Client: How does a minibinder grip a site that mixes greasy loops with charged side chains? My target is a transaldolase from Micromonosporaceae.

Target sequence: MTETRTAPARLFAGLLDDAAIFPPGNAALPEAVRAHQDRRSTPLAPLLGPFICSLPRWAELSGALTGGSPLPLALTLPGGADDLPAAIAHTRAEPRVRLLALEVPASAERLADLAAIVDRQVPSAVHTYVELPRSDVTAAGVATLAGAGLRLKVRTGGLVASAFPDERQLAGVLVAAVRGGVAFKLTAGLHDPVRHRDPATGFEHHGYLNVLLATARALNGEGADGVAAALADADGTRVAAAVAGIDDTLAERVRHHFVSFGTCSITEPVDGLLRHGLLPEDPR

Starting binder: DREVLYEKLWEEGEYEYAFIISREPVEDDEGPSITITILLLQQPKSHGDAAILFSLKIKIPLN

Modelled complex:
Amino acid sequence: MTETRTAPARLFAGLLDDAAIFPPGNAALPEAVRAHQDRRSTPLAPLLGPFICSLPRWAELSGALTGGSPLPLALTLPGGADDLPAAIAHTRAEPRVRLLALEVPASAERLADLAAIVDRQVPSAVHTYVELPRSDVTAAGVATLAGAGLRLKVRTGGLVASAFPDERQLAGVLVAAVRGGVAFKLTAGLHDPVRHRDPATGFEHHGYLNVLLATARALNGEGADGVAAALADADGTRVAAAVAGIDDTLAERVRHHFVSFGTCSITEPVDGLLRHGLLPEDPR
Amino acid sequence: DREVLYEKLWEEGEYEYAFIISREPVEDDEGPSITITILLLQQPKSHGDAAILFSLKIKIPLN
């Protein structure tokens, strides 16, 4: 009897948000939009999340749109809640985009105010990810997000070593989000499938396979120690084997919580999945 | 363990920058040494990853 192995495909569907215009990719907007739309006609399409652009670049984005299918879009709002009226007005007026998500920085102290604004201004079909500092991802902060139908965004890397959460810090975030029933996305530092130290910077990077596995462990009721152990595992063979063992039911639950991460190069994480034998066919 | 000797952060336009000098003791087949790493990093304020604009590593033997 052969067990059906559909978890890898279900586990990776829509996982890769397209951050091509952001460093280090730094693609020009017209080229990045065209590349994104072209990829939607390839075998890569099932892995692809929305195109990410910042609100300050709206005029440039608008000028780069074409007459094809509407661009699936996530907008980052660096001005926080103050950016919401413009973001909604622009996207409502532009049929060449399909707004899927907003990404809004806030502190836990401001969550209730933000929730009221989102409830008033943002269509229910649009997901709002609130970027919180890791220290604000507490049971109380998560409960406020859940009660307001808001999602979580957490940065997992940056300019200095302290911008990269250690295993226990990120485990705390994952456990809080899973226990509180909040969907989340991650940004920065998740280039590679497996946890490693970047020899150029000395920074400790999380792996996106490690996050998938750690989320699965949190959903199975493991506490911070078991979740942190999954994040800390630098053995790519062991991590890939564990990820491949996630069955379809658990994979769907994992992806309900860990929605996506941003990548400036869609092919880079795809190459990682291929190297670890987690895709059945080369979709490039 | 890596020790930060100097760290400066600033912003200019849409970018944030870090200039970092660090040191790390290293033991290998050639014996003990200190590696000094000098980094200039750039990151956009809203999204994306840090990029290395400049990197230099200096290995100093301790014998």

Consultant: It must cover nonpolar surface while giving polar groups partners. Initially, binder strands lie against target L159, V160, T201 and F203, while a loop reaches toward target K153 and R155. All structures and outcomes here are computed, not measured, with each effect judged by comparing predicted interfaces.

Client: I need a binder at least as good as the parent, my best so far. Does H47→G with S55→K clear that bar?

Consultant: It is predicted to match it, so the parent stays. Glycine gives up the loop histidine's contacts with target I52 and K153 and its hydrogen bond to T187. On strand 4, lysine bonds to the target's A200 backbone, possibly compensating.

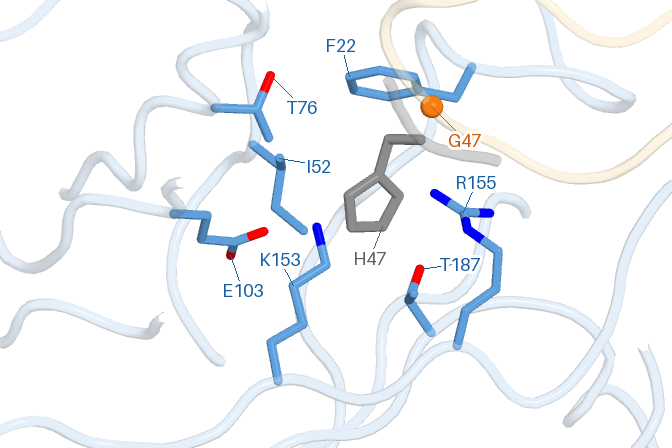
H47→G, with the old side chain gray, the new orange, and target residues including F22, I52, K153 and T187 blue. These views use one predicted model apiece and draw its polar contacts as dashes; the text counts only contacts that most of the models share.

Client: Is binding lower or higher after L9→E with H47→G?

Consultant: Higher, by prediction, and this becomes the parent. Glutamate on strand 1 touches target V160 as leucine does, while glycine again sheds contacts. The previous mutant also has glycine, which hints that E9 helps, but the contacts don't explain the gain.

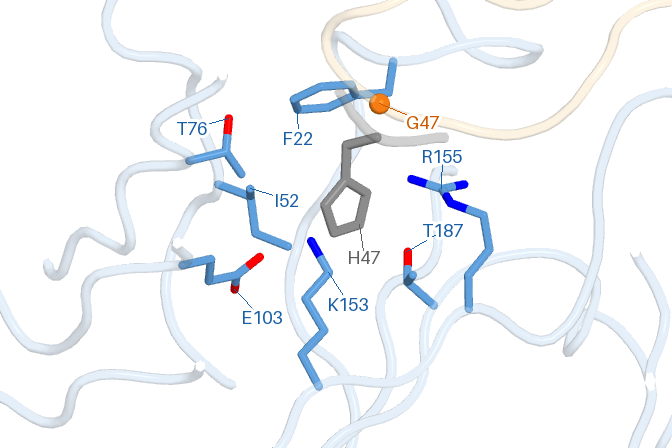
H47→G beside target F22, I52, K153 and T187.

Client: What do P44→D and S55→K do to the complex?

Consultant: They greatly strengthen it in the prediction, and both carry forward. Position 44, on strand 3, shifts from target P23 to F22 and makes a backbone hydrogen bond to R155. Binder S46 gains a bond to target T76, while K55 only grazes P199 and A200. Replacing proline's ring may let the backbone settle better.

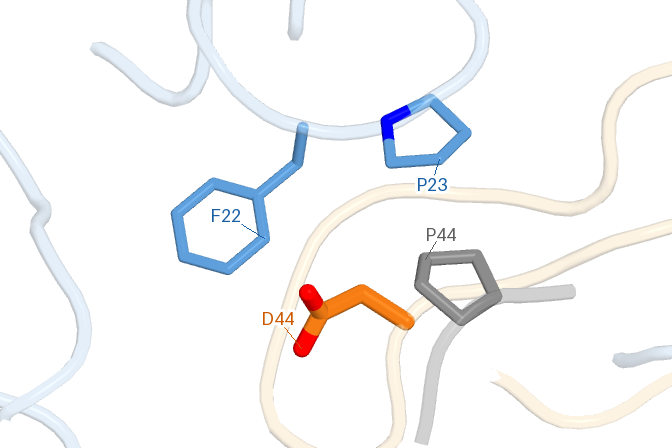
P44→D with target F22 and P23.

Client: Do Q43→W and K55→V make the binder stickier?

Consultant: No, less sticky in the model. Tryptophan on strand 3 extends glutamine's contact with target L159 to R155 and G158, and valine just brushes A200. Extra contact evidently guarantees nothing, and either mutation could be responsible.

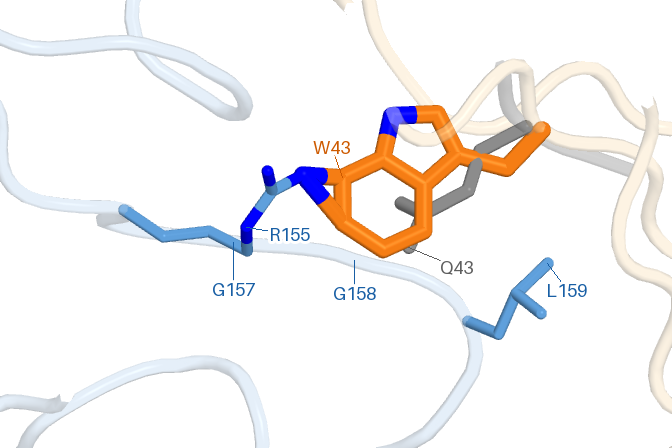
Q43→W near target R155, G158 and L159.

Client: Does E12→D with R23→K hold the parent's level?

Consultant: Yes, a predicted tie, so the parent stands. These positions, on strands 1 and 2, have no lasting target contact before or after, and both keep their charge.

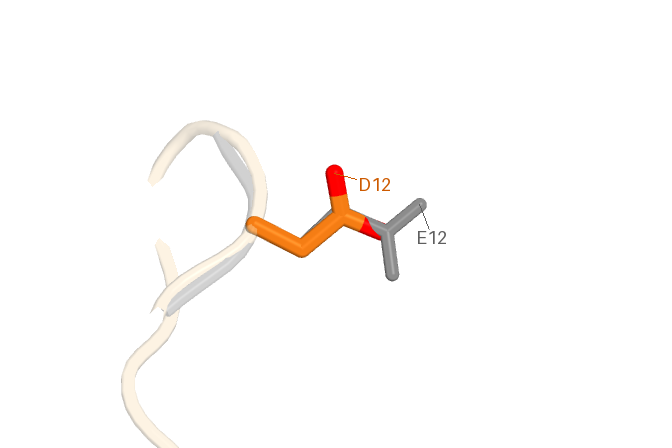
E12→D, with no target residue near enough to draw.

Client: Is binding lower or higher after G47→H with K55→S?

Consultant: Essentially the same, as computed, and neither is kept. Histidine meets target F22, I52 and T76, while serine loses lysine's faint contacts. Undoing both costs little, which points to D44 as the main source of the earlier large gain.

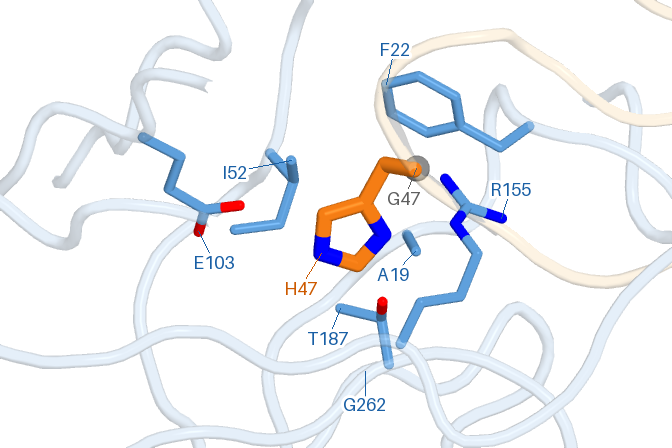
G47→H among target F22, I52, R155 and T187.

Client: What effect do E14→S and G47→A have?

Consultant: Nothing notable is predicted, so the parent remains. Serine in the binder's loop drops glutamate's contact with target P56, while alanine rests more firmly on F22. Binder E24 also loses its salt bridge to target R197, suggesting that pairing is dispensable here.

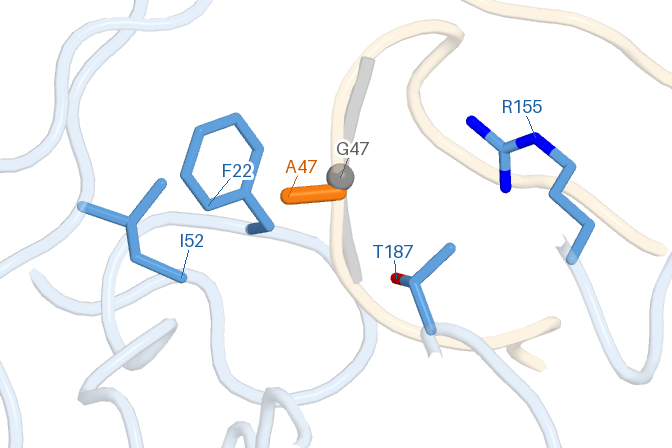
G47→A beside target F22, I52, R155 and T187.

Client: Is the binder stickier with S46→H and A51→V?

Consultant: No, it is modelled as less sticky. Loop S46 hydrogen-bonds to target T76 and, through its backbone, K153. Histidine loses both and lies against S54 and P78 instead. Valine on strand 4 keeps alanine's contact with target P24, so I suspect the serine's loss, though it isn't isolated.

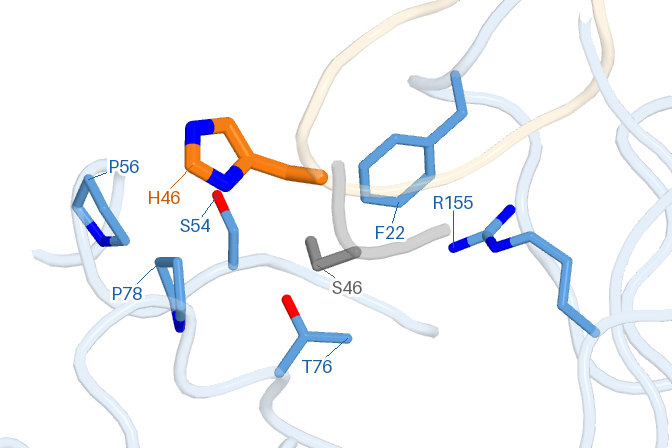
S46→H near target S54, T76 and P78.

Client: Does R2→M with E9→Q clear the bar?

Consultant: It draws level in the prediction, leaving the parent in place. Methionine removes a positive charge near target R197 and touches G202, while glutamine retains the V160 contact. Relieving that repulsion brings no net benefit in this pairing.

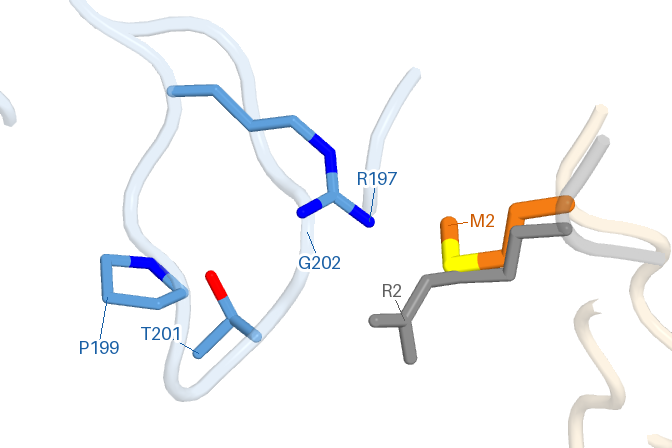
R2→M near target R197 and G202.

Client: Does binding go down or up with E14→V and D44→Q?

Consultant: Predicted binding goes down. Valine scarcely reaches target P56. Glutamine keeps aspartate's F22 contact and backbone bond to R155, and adds P23. Perhaps negative charge near that arginine matters, but two acids disappear together.

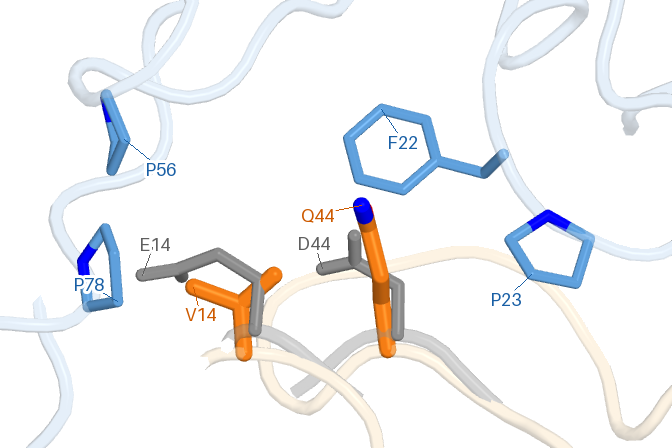
D44→Q and E14→V with target F22, P23 and P56.

Client: How do A18→Q and K57→E affect the complex?

Consultant: They are expected to weaken it. On strand 2, glutamine reaches target V160 as well as alanine's partner L159, but binder E7, E9 and I20 all lose V160. The longer side chain may wedge them away. Glutamate on strand 4 also forfeits lysine's light touch on target P199.

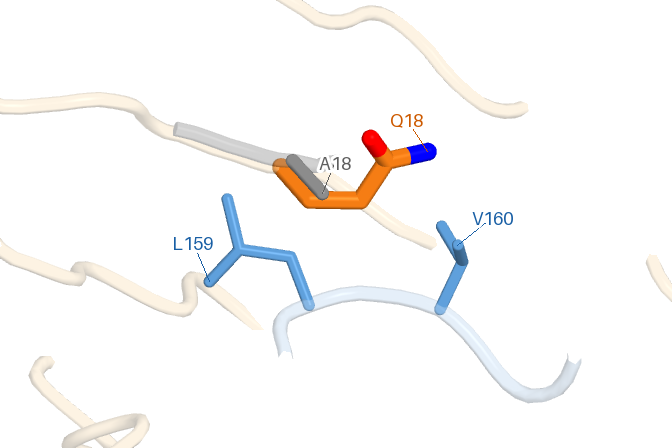
A18→Q against target L159 and V160.

Client: Do A18→P and L41→A add stickiness?

Consultant: No, predicted binding is far weaker, and the model cannot place the binder reliably. In the parent, both residues cover target L159, and L41 on strand 3 also meets F203. Proline could disrupt its strand, and alanine could leave a hydrophobic gap.

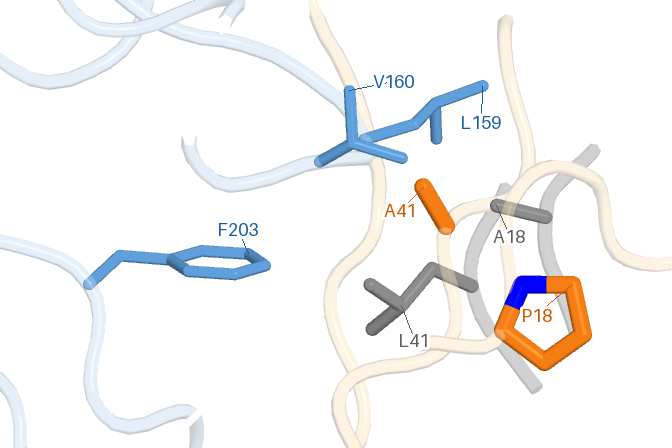
L41→A and A18→P, laid onto the parent's pose, with target L159, V160 and F203.

Client: Is D49→Y with I52→S at least as good as the parent?

Consultant: No, it is predicted to fall far short. Loop D49 hydrogen-bonds to the backbones of target P23 and G189. Tyrosine loses both, despite touching A19, F22, P23, T187 and G262. Serine on strand 4 abandons isoleucine's contact with target T201, and binder E7, E9 and I20 leave V160. Either mutation might unseat the binder.

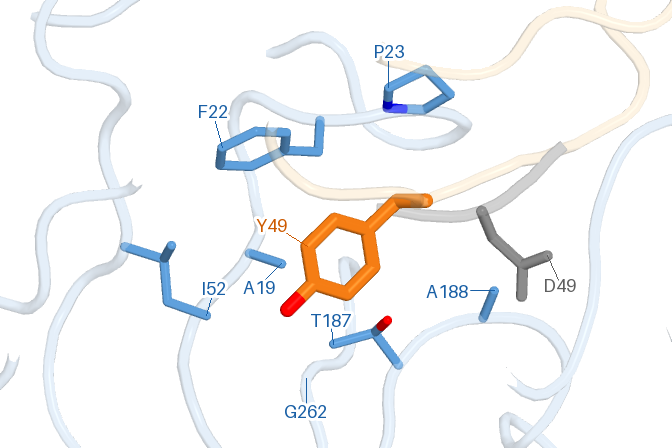
D49→Y among target A19, F22, P23, T187 and G262.

Client: Is binding lower or higher after E9→Y with E14→S?

Consultant: Lower, as modelled. Tyrosine still touches target V160, but binder E7 and I20 lose it, and serine again releases P56. The other mutant with S14 ties, so I suspect the bulky ring.

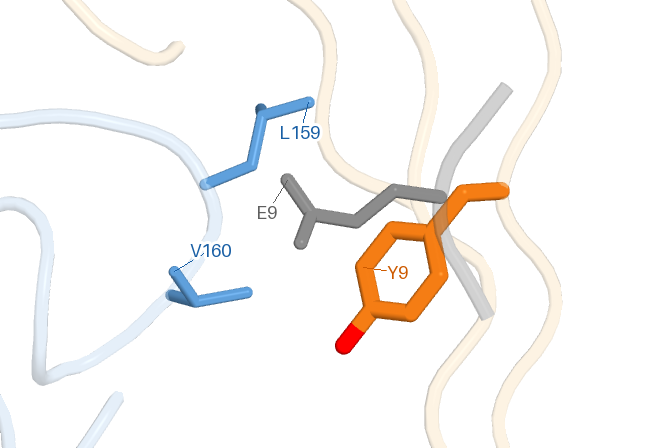
E9→Y beside target L159 and V160.

Client: Which design is best overall?

Consultant: The parent carrying L9→E, P44→D, H47→G and S55→K, predicted to bind far better than the start.

Its sequence: DREVLYEKEWEEGEYEYAFIISREPVEDDEGPSITITILLLQQDKSGGDAAILFKLKIKIPLN

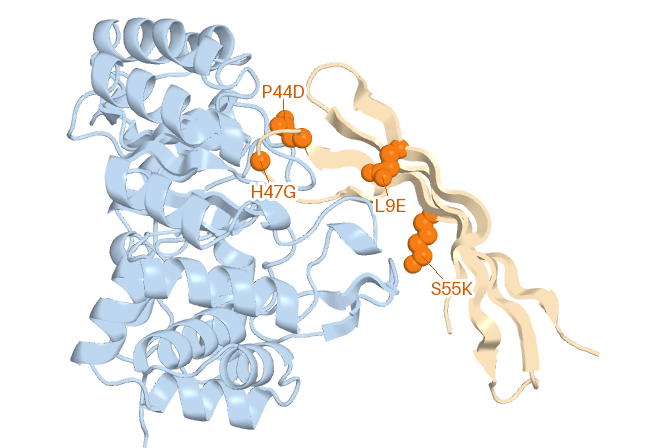
The final complex, target pale blue and binder pale orange, with side chains that differ from the start as orange spheres.

Client: So what does this target want?

Consultant: The predictions favor nonpolar cover for target L159, V160, T201 and F203, from small A18 and larger I20, L39, L41 and I52 on the binder. Glutamate or glutamine at binder position 9 also suits V160. In the polar region, they favor compact hydrogen-bonding residues: binder D44 by target R155, S46 by T76 and K153, and D49 by P23 and G189. Binder positions 12, 23, 47 and 55 look tolerant of some change.

They argue against proline at binder positions 18 and 44, added bulk at 9, 18, 43, 46 and 49, and trimming L41 or I52. These mutations all come in pairs, so individual blame remains an inference.